Mutating a helical minibinder against a Cyclobacterium response regulator

The target was a response regulator transcription factor from Cyclobacterium, possibly just one domain of the protein.

Target sequence: MKSGYRLFAIDDEPSVLLIIQHYFKEKFDVKVFSKPADAIAVMHEGNLPDIIICDLNMPDINGSEFVEFIRSSGFFAEIPLIVLSATESSEKKIDILNLGADDFMVKPFNPKELEARINSILRRSGKLAMESING

Starting binder: SDALFYLTEAEMERLSFEELLVLAQAVIAGRKAGHPLVTKALIEAAMRVYRKYGNEHGEEREFLEELIGHLEQVKQQ

Here is the predicted structure of the unmutated complex.
Amino acid sequence: MKSGYRLFAIDDEPSVLLIIQHYFKEKFDVKVFSKPADAIAVMHEGNLPDIIICDLNMPDINGSEFVEFIRSSGFFAEIPLIVLSATESSEKKIDILNLGADDFMVKPFNPKELEARINSILRRSGKLAMESING
Amino acid sequence: SDALFYLTEAEMERLSFEELLVLAQAVIAGRKAGHPLVTKALIEAAMRVYRKYGNEHGEEREFLEELIGHLEQVKQQ
């Protein structure tokens, strides 16, 4: 567990944060945030995640603005990013992926499916290659 | 209202842990949905999972208590 990667989850819906915290706590160092500004502050302190799960519709800084912020930052630009959305829209999905999100999921989400998507992204970024060798 | 989640009593009794979490998300997010019988059935399903884990997995118990608490708030409408 302690050798696991760091996961940030940002969502103003308490049930989403509760579920992600619980489901992933054995595999990741999980931190949850109800406001993107708080996550950004932690990242500026040097506490960088290996992956971010971010809600699309957040107060103050929405998911599109958050993706743009991450991708335009020199320190954060390559952090893997999955966006969660309460609505299914091909246009919004295309827009968020073109802004640089690595994946997009519709809420309510199945945490087992989210885990599979996280692992797929981390394998492609080279972070999980050693685990697949050892089985 | 959220008409996407029609389940029989038998289906509610057979929910997997992940299916319970998906339904709980939908109910908690849409708490103006006006489905008090669905919310009650979901709390009962969560309570069955809670009793199953109550003597073996303290962390699962605490999580389920918190989840049930959110569902109870929705039911109080």
């Amino acid at each position: 567990m302690k050798s696991g990667y760091r996961l940030f989850a940002i969502d103003d819906e308490p049930s989403v944060l509760l579920i992600i915290q619980h489901y992933f706590k054995e595999k990741f160092d999980v931190k949850v945030f109800s406001k993107p500004a708080d996550a950004i502050a932690v990242m500026h302190e040097g506490n960088l995640p290996d992956i971010i799960i971010c809600d699309l519709n957040m107060p103050d800084i929405n998911g599109s603005e958050f993706v743009e912020f991450i991708r335009s930052s020199g320190f954060f630009a390559e952090i893997p990013l999955i966006v969660l959305s309460a609505t299914e829209s091909s246009e919004k999905k295309i827009d968020i992926l073109n802004l640089g999100a690595d994946d997009f999921m519709v809420k309510p989400f199945n945490p087992k499916e989210l885990e599979a998507r996280i692992n797929s992204i981390l394998r492609r970024s080279g972070k999980l290659a050693m685990e697949s060798i050892n089985g | 209202s959220d008409a996407l989640f029609y389940l029989t009593e038998a289906e509610m009794e057979r929910l997997s842990f992940e299916e319970l979490l998906v339904l709980a998300q939908a109910v908690i997010a849409g708490r103006k949905a006006g489905h008090p019988l669905v919310t009650k059935a979901l709390i009962e399903a969560a309570m069955r999972v809670y009793r199953k884990y109550g003597n073996e997995h303290g962390e699962e118990r605490e999580f389920l208590e918190e989840l049930i608490g959110h569902l109870e708030q929705v039911k109080q409408q």

The site comprised a helical face bearing Pro14, Ser15, Leu18, Ile19, His22 and Tyr23, with Glu13 just before it, and an adjoining stretch from Pro108 to Lys112. The binder approached it with helices 3 and 5. All structures and binding changes described here were computational predictions, not experimental observations. Each mutant was made from, and compared with, the best design so far, called the template.

1. Q25R made the modelled interface deteriorate sharply, leaving no reliable binding mode. The binder's Gln25 had lain against target Ile19, Pro108 and Phe109 and hydrogen-bonded to the Phe109 backbone. A longer, charged arginine probably could not reproduce that fit in such nonpolar surroundings.

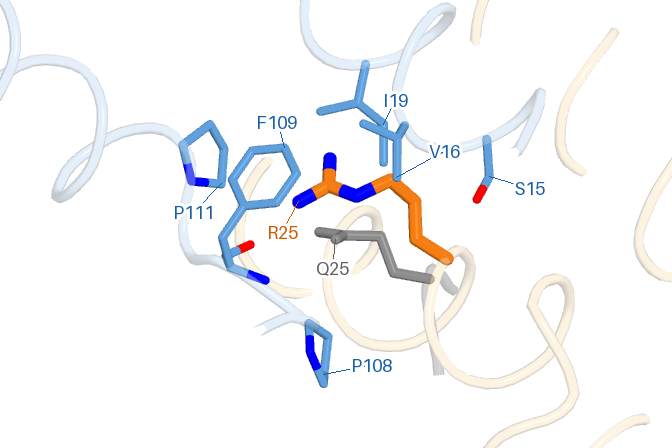
Q25R, laid onto the template's pose, near target Ile19, Pro108 and Phe109, with the old side chain gray, the new one orange and target residues blue. These views use one predicted model apiece and draw its polar contacts as dashes; the text counts only contacts that most of the models share.

2. I28W with E66M also caused a large deterioration in the modelled interface. In the template, Ile28 touched target Ser15 and Glu66 touched target Leu18; the mutant could not be placed with confidence. Tryptophan may have been too bulky beside Ser15, but the two mutations were not separated.

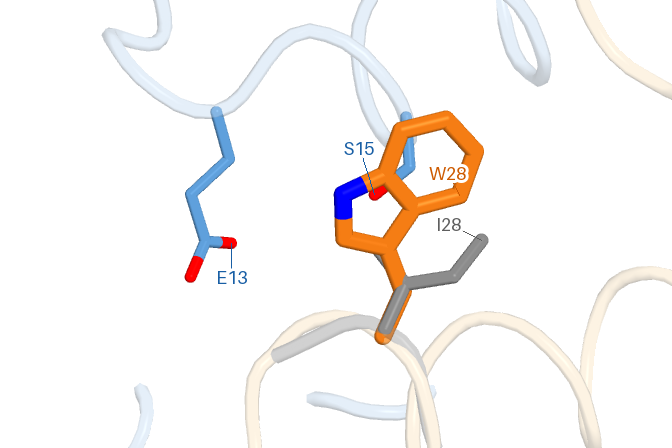
I28W beside target Glu13 and Ser15.

3. E66D left the modelled interface essentially unchanged. Aspartate still reached target Leu18, suggesting that this contact did not need the full length of glutamate. The template kept Glu66.

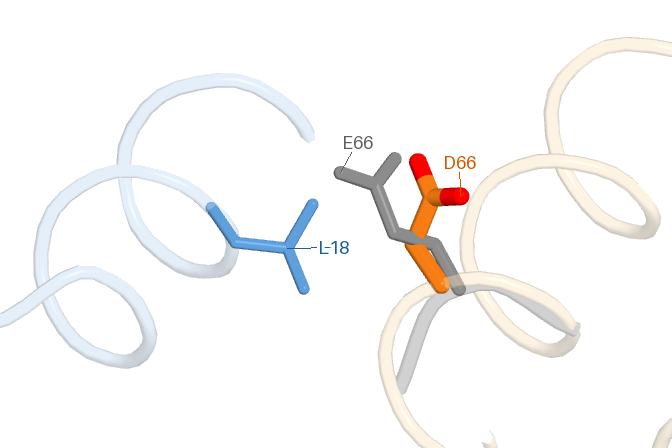
E66D beside target Leu18.

4. Under I28F and E66A, the modelled interface deteriorated severely. No dependable pose remained to show what became of the contacts with target Ser15 and Leu18. An aromatic ring at binder position 28 was again a suspect, although cutting residue 66 back to alanine could also have contributed.

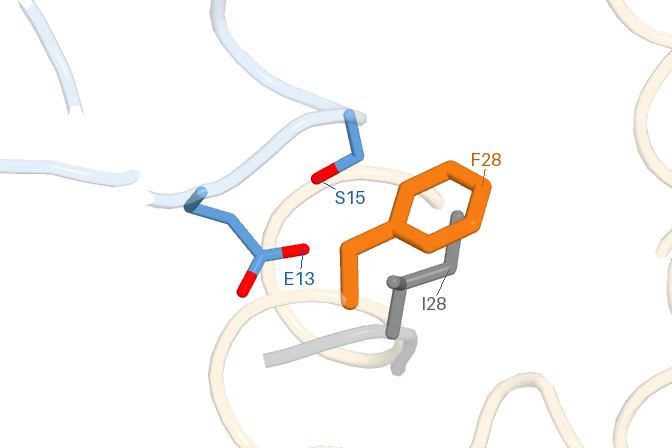
I28F beside target Glu13 and Ser15.

5. L21W brought a deterioration in the modelled interface, and the binder's placement became uncertain. Leu21, on helix 3, had made an aliphatic contact with target Ile19. Tryptophan is hydrophobic too, but its broad, rigid ring presumably did not fit the same space.

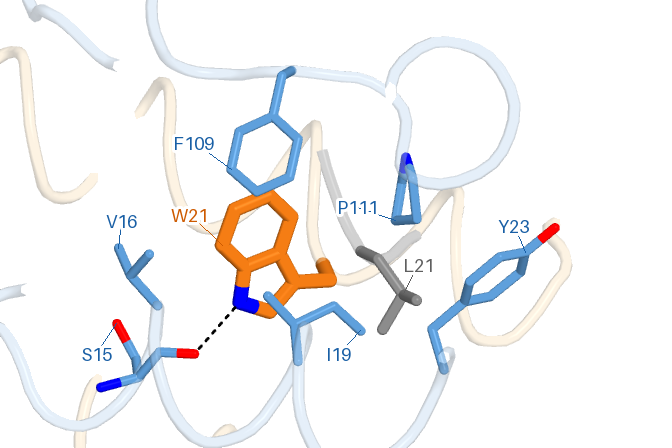
L21W among target Ser15, Ile19, Tyr23 and Pro111.

6. With L21F and E59K, the modelled interface deteriorated greatly and no convincing pose emerged. Phenylalanine put another ring where leucine had met target Ile19. The binder's Glu59 had formed a salt bridge with target Lys25 while lying near target Glu26, so lysine would remove an attraction as well as a repulsion. Either mutation could have been responsible.

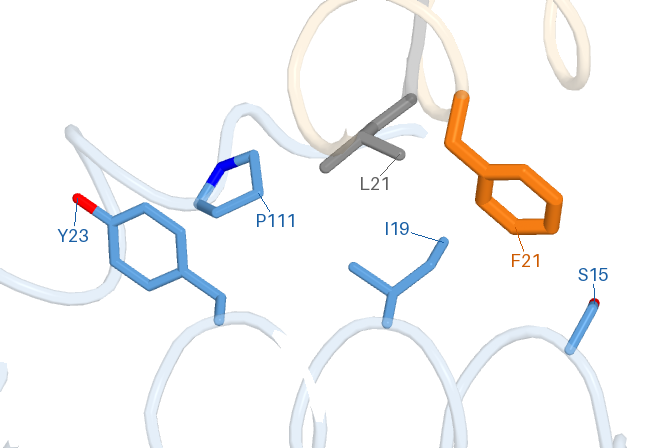
L21F among target Ser15, Ile19, Tyr23 and Pro111.

7. E18D made no appreciable difference to the modelled interface. The binder's Glu18 had rested against target Tyr23 and hydrogen-bonded to it, whereas the shorter aspartate only grazed Tyr23, Asn110 and Lys112. Binder Leu21 meanwhile gained contact with target Pro111. The hydrogen bond thus seemed dispensable, and the starting design remained the template.

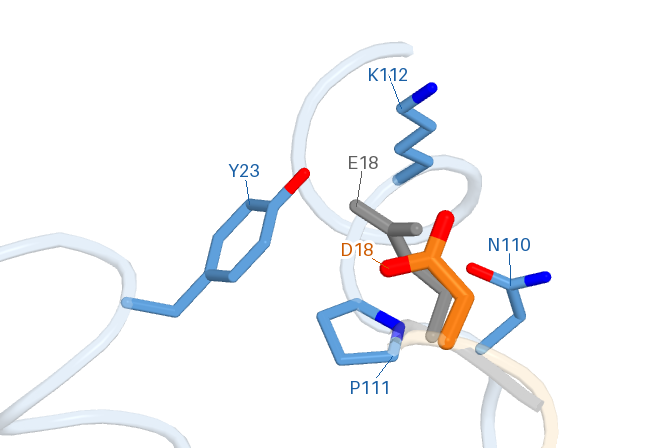
E18D near target Tyr23, Asn110, Pro111 and Lys112.

8. F63L improved the modelled interface, and this mutant became the template. Leucine, on helix 5, covered the same target residues as phenylalanine: Leu18, Ile19 and His22. Elsewhere on the binder, Glu18 left target Tyr23 for Lys112, Leu21 reached Pro111, and Glu59 gained a hydrogen bond to His22. The smaller hydrophobic side chain may have let the helices settle differently.

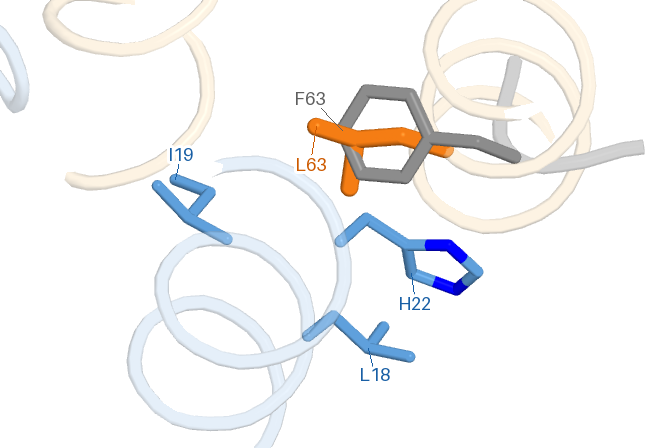
F63L against target Leu18, Ile19 and His22.

9. Combining Q25R and A29G made the modelled interface deteriorate drastically, with no trustworthy pose. Binder Ala29 had only brushed target Glu13, though glycine could have weakened helix 3. Since Q25R alone had been similarly damaging, displacing the glutamine from the Phe109 backbone was a plausible explanation in itself.

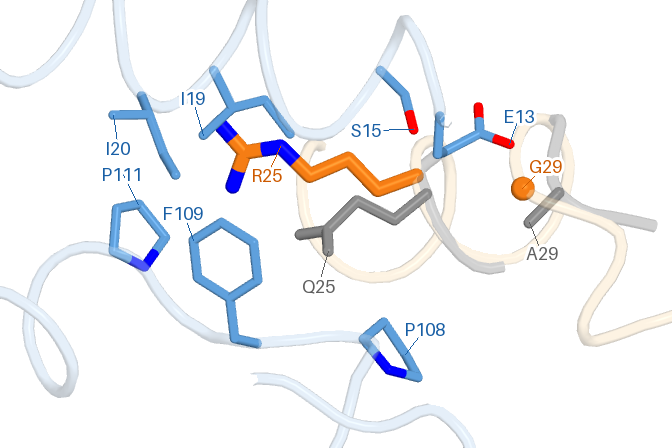
Q25R and A29G, laid onto the template's pose, near target Glu13, Ile19, Pro108 and Phe109.

10. The modelled interface deteriorated with F17L. The binder's Phe17 had just skimmed target Tyr23, and leucine made no persistent contact. Further away, binder Arg31 lost target Ala86, and binder Leu67 shifted from target Ser15 to Leu18. The ring may have helped position the binder, an effect its marginal contact would understate.

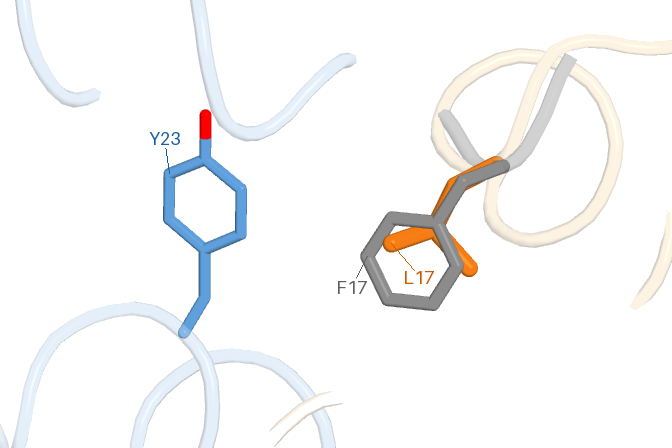
F17L near target Tyr23.

11. E62F likewise led the modelled interface to deteriorate. Both the old and new side chains on helix 5 lay against target His22, so the contacts did not explain the loss. An acid may simply have suited this polar neighbor better.

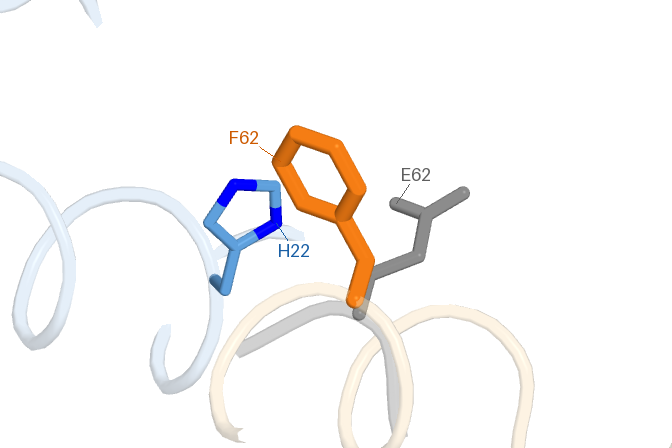
E62F beside target His22.

12. E18Q produced a steep deterioration of the modelled interface, and the pose became unreliable. In this template, binder Glu18 sat against target Lys112. Glutamine preserves the length but removes the charge, whereas aspartate, tolerated in the starting design, does the opposite. Together they suggested that negative charge mattered more than reach here.

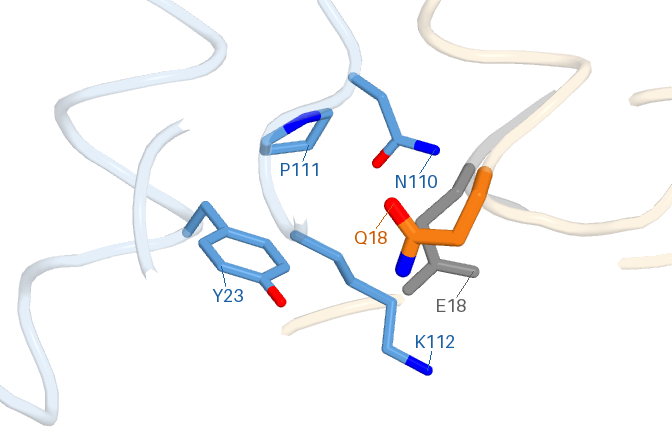
E18Q near target Tyr23, Asn110, Pro111 and Lys112.

13. With L20K, the modelled interface improved substantially, giving a new template that also carried Leu63. Neither leucine nor lysine at this helix 3 position touched the target consistently. Binder Glu18, however, regained its contact and hydrogen bond with Tyr23 and reached Pro111, while the binder-to-target pairs Ile28–Ser15, Arg31–Ala86 and Glu59–His22 were lost. The benefit was presumably indirect, perhaps through how helix 3 sat within the binder, and the contacts did not account for its size.

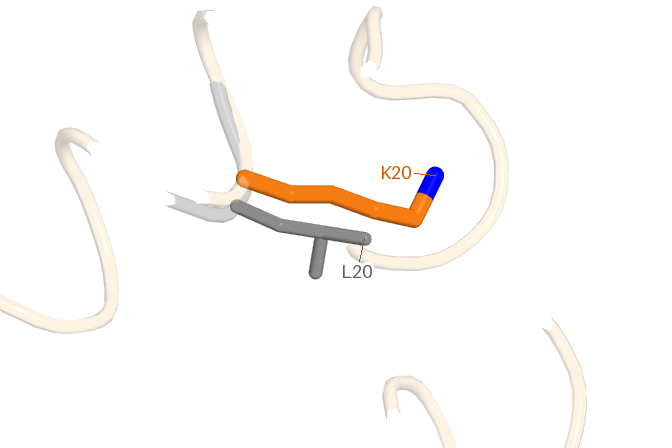
L20K, with no target residue close enough to be drawn.

14. V22L caused the modelled interface to deteriorate. The binder's Val22 had nestled against target Pro108 and Asn110; leucine kept those contacts and added Phe109. Touching more of the loop was no advantage, possibly because the longer side chain crowded it.

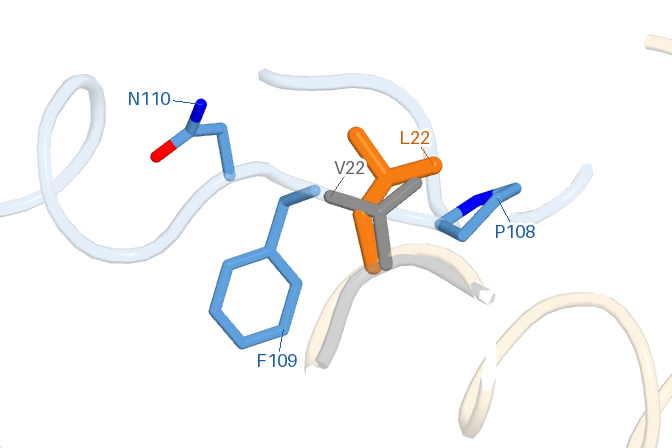
V22L against target Pro108, Phe109 and Asn110.

15. L63F together with E66R improved the modelled interface, and both were carried forward. In this template, binder Leu63 touched target Leu18 and His22, and restoring phenylalanine recovered Ile19 as well. Arg66 lay against Leu18 as glutamate had, presumably through its aliphatic stem. Leucine had earlier been preferred at position 63, so either that preference depended on context or arginine supplied the gain; the pair could not distinguish these.

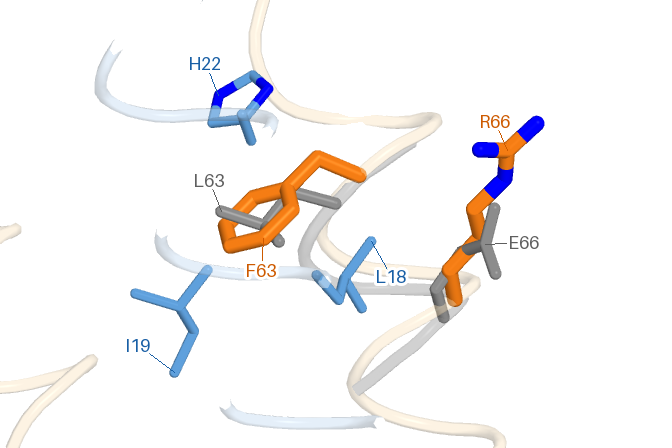
L63F and E66R against target Leu18, Ile19 and His22.

16. After K32Y and H70F, the modelled interface deteriorated heavily, and the binder had no well-defined position. Its Lys32 had formed a salt bridge with target Glu13, and its His70 had rested on Pro14 and Ser15. Tyrosine could not supply the charge, and phenylalanine lacked histidine's polarity, but their separate effects were unknown.

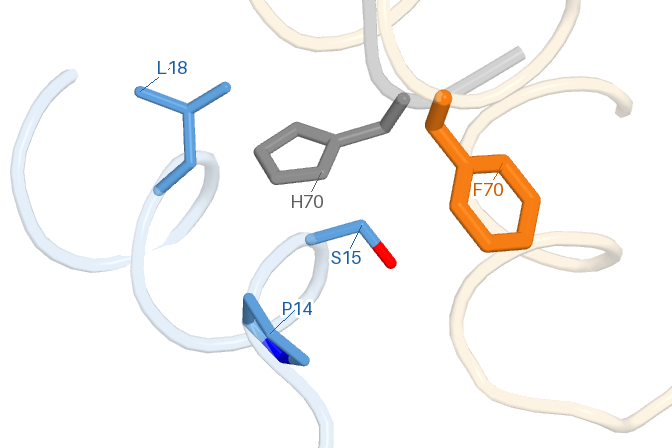
H70F, laid onto the template's pose, near target Pro14, Ser15 and Leu18.

The best design was mutant 15, which differed from the start only by L20K and E66R. Its modelled interface was much improved over the starting one and was predicted with confidence.

Final binder: SDALFYLTEAEMERLSFEEKLVLAQAVIAGRKAGHPLVTKALIEAAMRVYRKYGNEHGEEREFLERLIGHLEQVKQQ

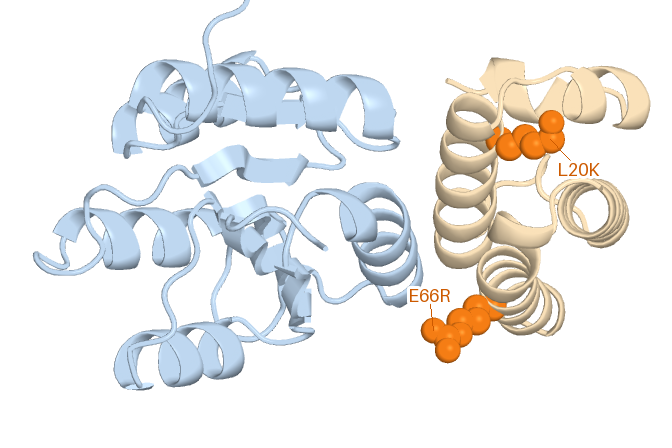
The final complex, with the target pale blue, the binder pale orange and side chains that differ from the start as orange spheres.

The predictions favored a close-fitting hydrophobic center: binder Leu21 against target Ile19 and Pro111, a compact Val22 against Pro108 and Asn110, phenylalanine or leucine at position 63 over Leu18, Ile19 and His22, and Leu67 alongside. Binder Gln25 tied this center to the target's Phe109 backbone. Around it, they favored an acid at binder position 18 near target Tyr23 and Lys112, and retention of Phe17 and Glu62. The best design also paired binder Lys32 with target Glu13, Glu60 with His22, His70 with Pro14 and Ser15, and Arg66 with Leu18, though none of these was shown individually to help. Away from the contact surface, lysine was strongly preferred to leucine at binder position 20.

The predictions disfavored arginine at binder position 25, a neutral amide at 18, and extra bulk at 21 or 22. Aromatics at 28, charge reversal at 59 and aromatic replacements at 32 and 70 also warranted caution, although they fared badly only in double mutants.